A helical phenylalanine near the N terminus marks the site considered here, which also takes in a second helical stretch and a strand near the C terminus. The target is a DNA-binding phage protein from Pseudomonadota, and the binder is a nanobody, numbered sequentially rather than by an antibody scheme.

Target sequence: MTERVDQFLAVDLETGKAVLRNYINATIGFERLAEETGSLSKSLIRMLSPMGHPTASTLFSVLSTAQKAAGVHLAVAASR

Starting nanobody: QVQLVESGGGLVQAGGSLRLACIASGRTSSIDVMAWFRQAPGKEREFVAAIPWKEPIAYYGESVKGRFTISRDNAKNTVYLQMNRLKPEDTAVYFCAANVRDIGGIINPPNYDFWGQGTQVTVSS

Computed backbone of the complex, before any changes:
Amino acid sequence: MTERVDQFLAVDLETGKAVLRNYINATIGFERLAEETGSLSKSLIRMLSPMGHPTASTLFSVLSTAQKAAGVHLAVAASR
Amino acid sequence: QVQLVESGGGLVQAGGSLRLACIASGRTSSIDVMAWFRQAPGKEREFVAAIPWKEPIAYYGESVKGRFTISRDNAKNTVYLQMNRLKPEDTAVYFCAANVRDIGGIINPPNYDFWGQGTQVTVSS
């Protein structure tokens, strides 16, 4: 489960940014996440924008923090 | 309008499995996210799992992560909840819900426009 999502995020930076952006919008939002990480919401939004170039490690760290804060866990959807 | 009909609930012993289904009908092309919630007696509705109609990612509540799997069959307008390693704590009425045009706040029941009648799941020890 965790390994599959980590692999998914690492395959393509644009995909990883999109997944994390969608997760944040669907759960706690950028303002709440910024509070949890000690960051500015604008900085998080820019990092996940097309202009942003976060490392995979940074994406995982932000996702981990967001999942803890929201209590909602991602997984790759079962095949159909 | 969208109508949701759940099935697959029942009585099962702890450690067992059940598979719920939720069939959507009506204006199903407008559905953005389908989700399962559950409500035990005396408790608030709890988020269980959600699956966006067109995204490859599913969302799970902490208490069911690793045991439950949500899946969709878009051709049949159906969402499933495979529930494995069931515990007495999983006993609840399970509701299917659908949201249109907005996936924000997937854990909040008020963000869902359409609801099924619910199906009872009872897990005996």

Every structure and outcome below reflects a computed view of the interface, not a laboratory measurement. Each mutant is built on, and compared with, the best design so far, called the incumbent.

The Y59L/G104F/G105D swaps are predicted to hurt binding. They remove a CDR2 aromatic ring and replace two flexible CDR3 glycines, but neither design docks reliably, so contacts cannot explain the loss.

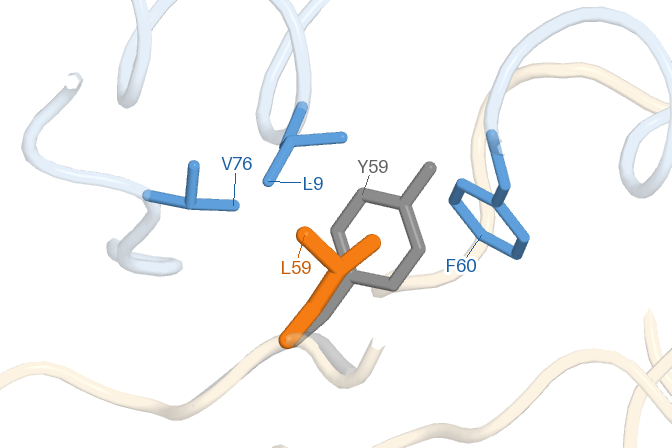
Y59L is shown near target Leu9, Phe60 and Val76, with the old binder laid onto the new pose, the old side chain gray, the new one orange and target residues blue. In every panel, a dashed line is a polar contact in that particular model; the text goes by what most predictions agree on, which may be fewer bonds.

Were the binder to take on I106M, the expected result would be little change in binding. One hydrophobic CDR3 side chain replaces another, the placement stays uncertain, and the starting design is kept.

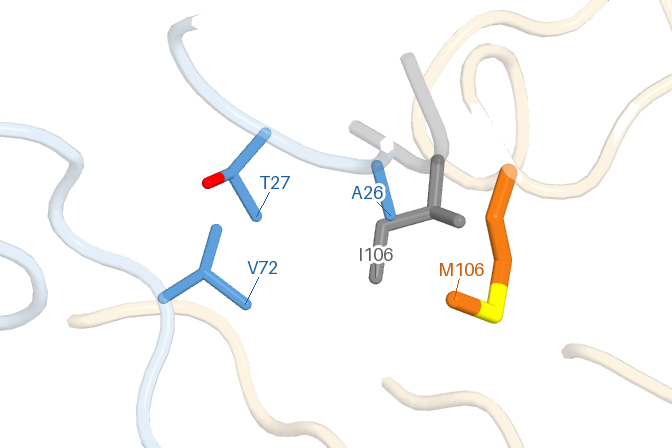
I106M is shown with target Ala26, Thr27 and Val72.

Of the incumbent and the A58L/Y59S/G105D mutant, the better predicted binder is the incumbent. As in the first mutant, the binder loses Tyr59 and gains a charge at 105, but without a settled pose the cause remains open.

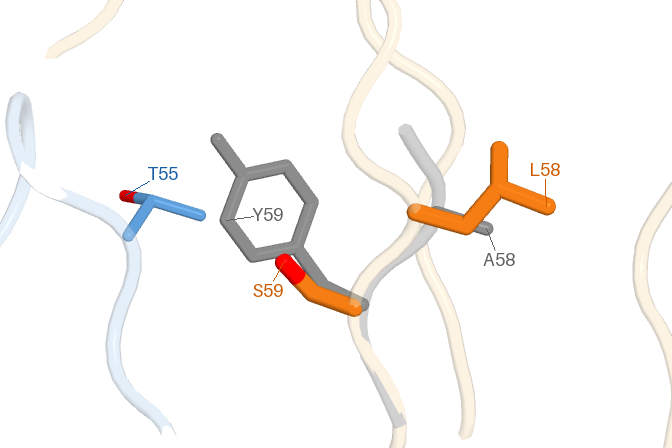
Y59S and A58L are shown near target Thr55, with the old binder laid onto the new pose.

For I57F, the prediction is improved binding. The nanobody now adopts a definite pose, with Phe57 of CDR2 lying against target Phe8, Val19, Leu74 and Val76. The broad ring plausibly spans this hydrophobic patch, where helices meet the strand, better than isoleucine can. This mutant becomes the incumbent.

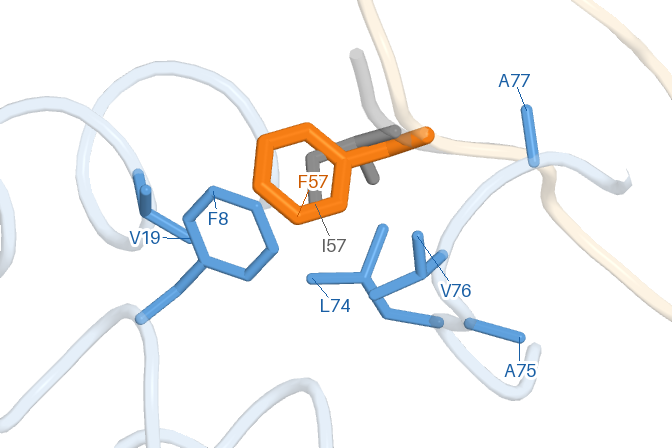
I57F is shown with target Phe8, Val19 and Leu74 through Ala77.

The K54S/F57I/N111G swaps weaken modelled binding. Binder Lys54 and Asn111 have no lasting target contact to lose, so removal of the Phe57 ring is the likeliest reason that the pose becomes uncertain again.

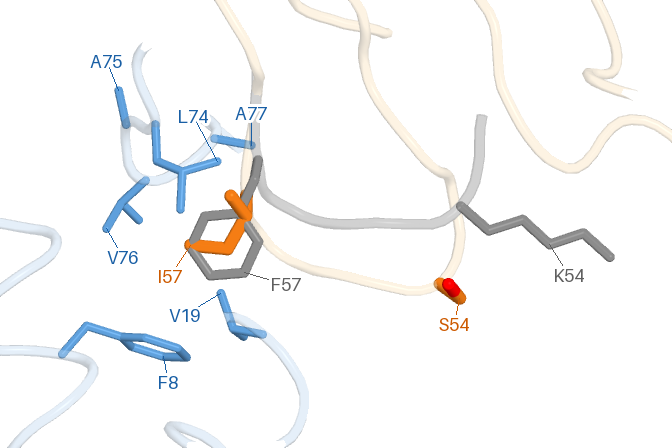
F57I and K54S are shown with target Phe8, Val19, Leu74 and Val76.

With I51W, the binder would be expected to bind about as well as before. Ile51 in CDR2 only grazes target Ala77, whereas tryptophan rests against Ala77 and Ser79. Binder Phe57 also gains target Val5 and Ala75, and binder Glu62 replaces Tyr60 against target His73. The added contact brings no clear benefit, and the swap is dropped.

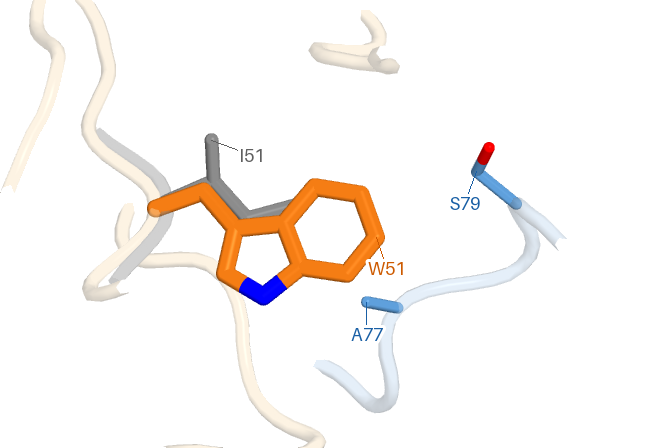
I51W is shown with target Ala77 and Ser79.

Between the incumbent and I51S/P56R/I107F, the prediction favors the incumbent by a wide margin. Binder Pro56 forms a backbone hydrogen bond with target Ala77, while Ile51 and Ile107 make only glancing contacts. The mutant has no dependable pose. Losing proline's rigidity may unsettle CDR2, though no swap is isolated.

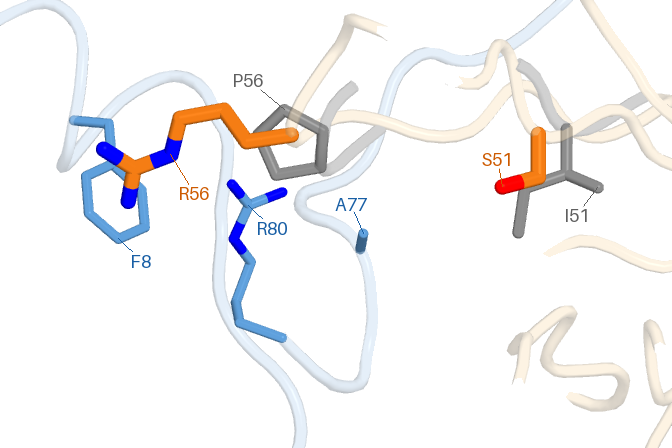
P56R and I51S are shown with target Phe8, Ala77 and Arg80.

For Y59F, the computed call is weaker binding. Binder Tyr59 nestles among target Tyr23, Ala26, Thr27, Val72 and Leu74. Phenylalanine keeps all but Ala26, and binder Tyr60 loses its packing against target His73. Binder Arg19 also parts from the like-charged target Arg80, without rescuing the mutant. Since only a hydroxyl is removed, that group probably helps seat the ring at this partly polar spot.

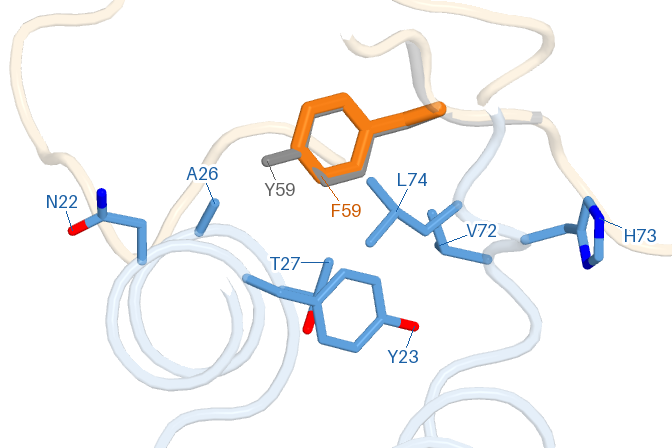
Y59F is shown with target Tyr23, Ala26, Thr27, Val72 and Leu74.

The F57Y/Y59L/G105L swaps hurt predicted binding. Binder Tyr57 retains target Val19 and Leu74 but loses Phe8 and Val76, perhaps because a hydroxyl suits this nonpolar patch poorly. Binder Leu59 gives up target Ala26 and Thr27, although Leu105 in CDR3 now leans on Thr27. Thinner packing at both CDR2 positions may outweigh that gain.

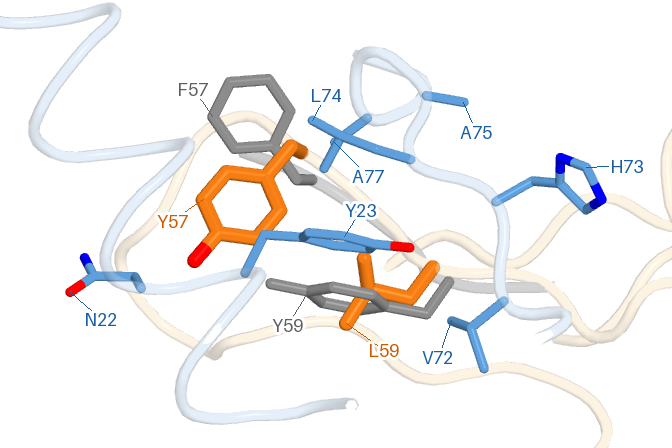
Y59L and F57Y are shown with target Tyr23, Val72, His73 and Leu74.

Were the binder to adopt M34V/F57I, the modelled result would be weaker binding. Met34 in CDR1 does not engage the target consistently, so the loss of a defined pose again points toward the missing Phe57 ring, although an effect on the nanobody's own fold is possible.

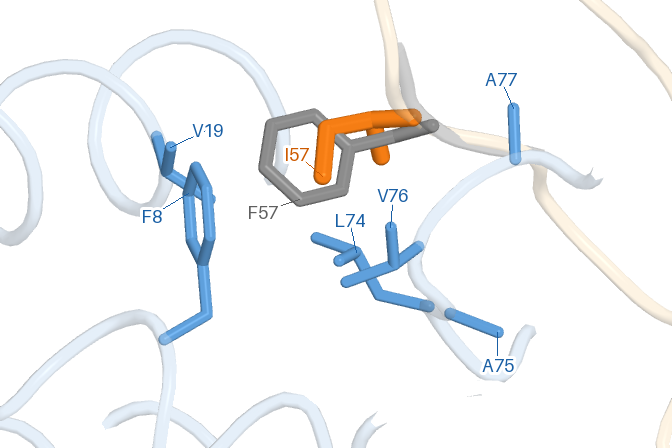
F57I is shown with target Phe8, Val19, Leu74 and Val76.

Of the incumbent and F57I/N111L, the incumbent is expected to bind better. Here the pose survives, and binder Ile57 reaches target Phe8 and Leu74 but not Val19 or Val76. Binder position 111 makes no stable contact with either side chain. Elsewhere, binder Tyr59 and Tyr60 lose packing against target Thr27 and His73, while binder Glu62 and Ile107 gain target Gly71 and Val72. Isoleucine appears too small to cover the whole patch.

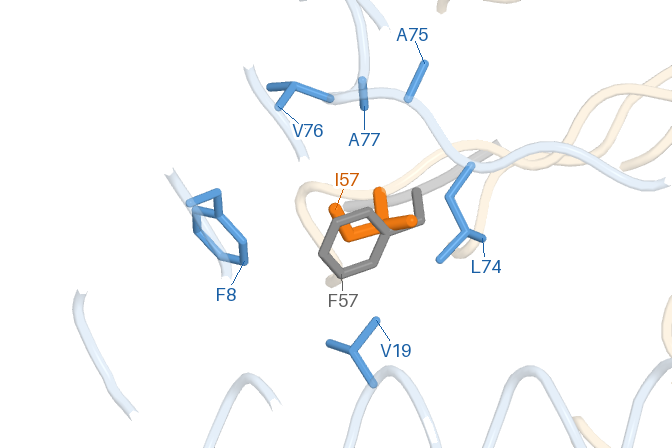
F57I is shown beside target Phe8, Val19 and Leu74 through Ala77.

For G104M/G105Y, the prediction is stronger binding. Both CDR3 glycines only brush the end of the target helix that carries Asn25, Ala26 and Thr27. Binder Met104 remains peripheral, but Tyr105 forms backbone hydrogen bonds with target Asn25 and Ala26 and lies against Ile28. Replacing glycine may steady the loop for these bonds while adding hydrophobic contact. The contacts point to Tyr105, but neither swap is tested alone, and both enter the incumbent.

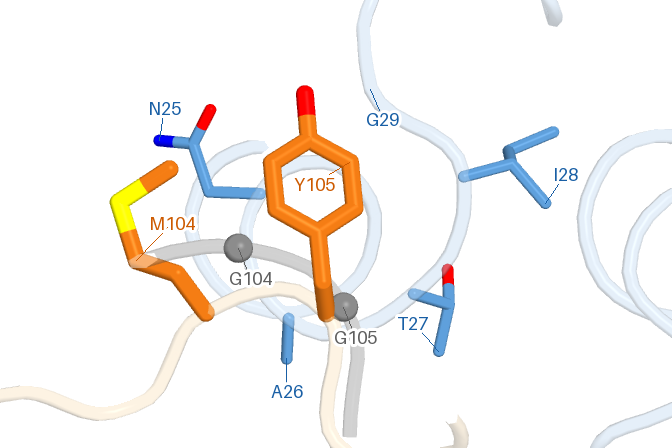
G105Y and G104M are shown with target Asn25 through Gly29.

The F57V/I103G swaps reduce computed binding. In the incumbent, binder Phe57 touches target Val5, Phe8, Val19, Leu74 and Val76, of which valine keeps only Leu74. Binder position 103 in CDR3 is marginal before and after. A new hydrogen bond from binder Glu55 to target Asn22 apparently cannot make up for the vacated patch.

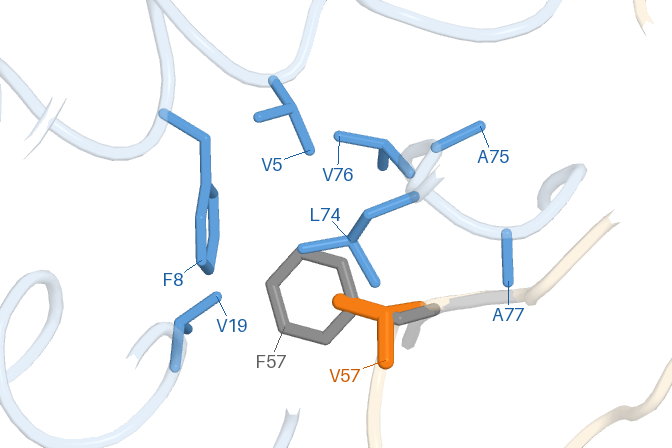
F57V is shown with target Val5, Phe8, Val19, Leu74 and Val76.

Taking on A58Y/I106W/I107L would bring a large predicted loss of binding. In the incumbent, binder Ala58 makes a backbone hydrogen bond with target Ala75 and sits against Ala77. Binder Ile106 bonds to and rests on target Ala26, while Ile107 skims the surface. The mutant cannot be placed reliably, which suggests that bulky rings fit badly where the backbones approach closely.

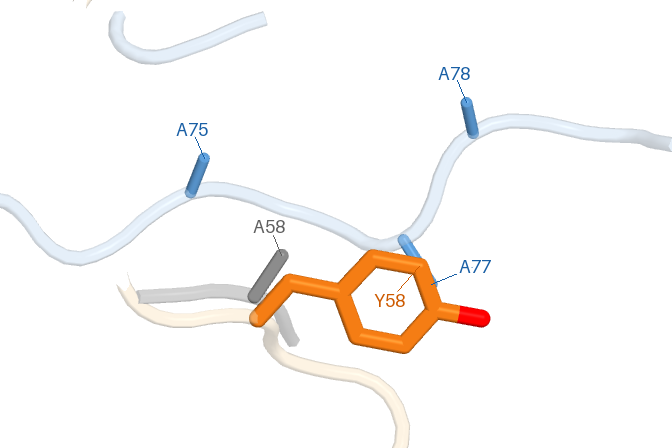
A58Y is shown with target Ala75, Ala77 and Ala78.

Of the incumbent and A58M/M104V, the incumbent is by far the better modelled binder. Binder Met58 keeps the backbone bond and touches target Ala75, Val76 and Ala77. Binder Val104 stays peripheral, and Ile106 gains target Thr27. These contacts do not explain the loss. Crowding at 58 is one possibility, and strain from a β-branched residue in CDR3 is another.

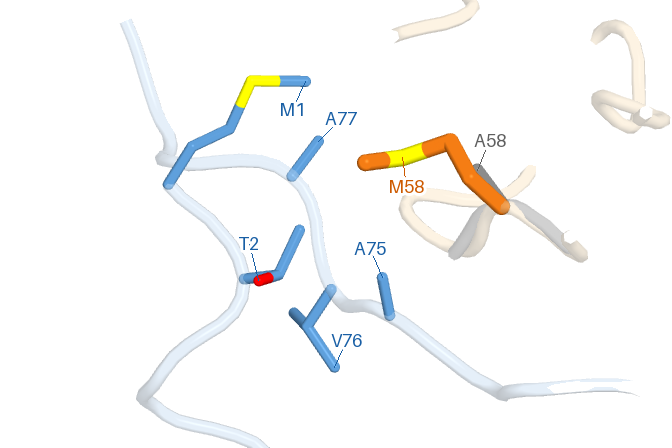
A58M is shown with target Met1, Thr2 and Ala75 through Ala77.

For I51L/A58V/Y59S, the computed call is much weaker binding. No clear pose remains. Binder Ile51 has little contact to lose, but serine cannot cover the surface that Tyr59 spans, and valine adds bulk at 58 beside the target strand. Either or both could be responsible.

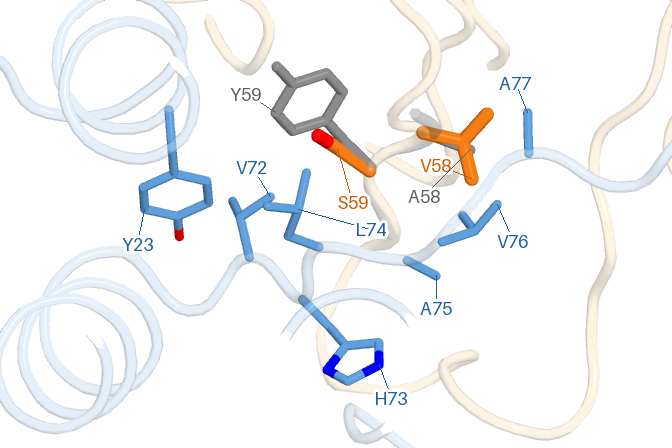
Y59S and A58V are shown with target Tyr23 and Val72 through Ala77, with the mutant laid onto the earlier design's pose.

The I103L swap is roughly neutral for predicted binding. Binder Leu103 settles against target Ala26, which isoleucine only grazes, and binder Ile107 closes on target Val72. These adjustments seem to matter little, and the incumbent stays.

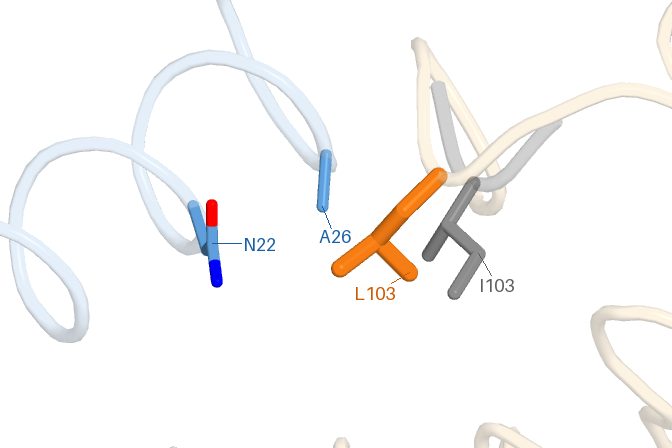
I103L is shown with target Asn22 and Ala26.

Were the binder to take on S29F/K54R/I103L, the expected result would be improved binding. Binder positions 29 in CDR1 and 54 in CDR2 have no persistent target contact before or after, and 103 only skims target Asn25 and Ala26. Binder Ile107 gains packing against target Thr27 and Val72. Because I103L alone is neutral, the other swaps probably contribute, perhaps through loop shape, but the contacts do not show how. All three are kept.

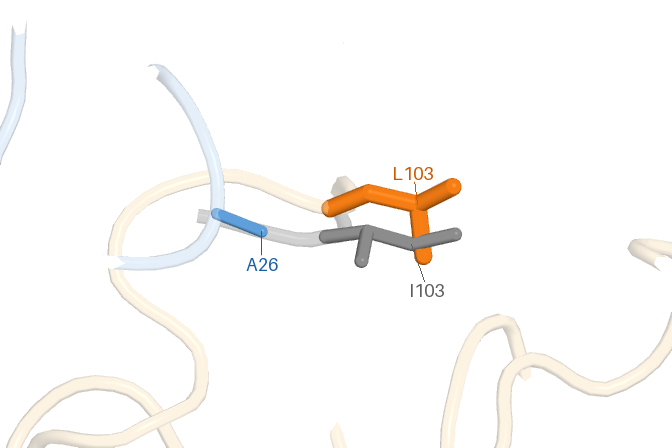
I103L is shown with target Ala26.

The best design overall is therefore S29F/K54R/I57F/I103L/G104M/G105Y. It is predicted to bind far better than the starting nanobody, although confidence in its interface is only moderate.

Final nanobody: QVQLVESGGGLVQAGGSLRLACIASGRTFSIDVMAWFRQAPGKEREFVAAIPWREPFAYYGESVKGRFTISRDNAKNTVYLQMNRLKPEDTAVYFCAANVRDLMYIINPPNYDFWGQGTQVTVSS

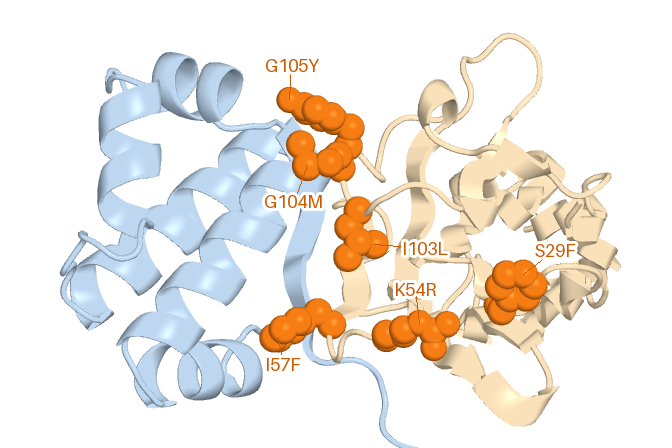
The final complex is shown with the target pale blue, the binder pale orange and the side chains that differ from the start as orange spheres.

The predictions favor a binder that runs CDR2 and the adjoining framework along the target strand, with backbone hydrogen bonds from binder Pro56, Ala58, Tyr60 and Glu62 to target Ala77, Ala75, His73 and Gly71, respectively. Two aromatic side chains anchor this arrangement, each supported by a single swap. Binder position 57 favors phenylalanine, which covers the hydrophobic patch around target Phe8, and 59 favors tyrosine, which bridges target Tyr23, Ala26 and Thr27 to Val72 and Leu74. In CDR3, Met104 and Tyr105 are favored as a pair, with the backbones of Tyr105 and Ile106 holding the end of the target helix and Ile107 packing alongside.

The predictions disfavor smaller aliphatic residues at binder position 57 and loss of the ring or hydroxyl at 59. On the less certain evidence of combined swaps, they also argue against tyrosine at 57, replacing Pro56, and anything larger than alanine at 58.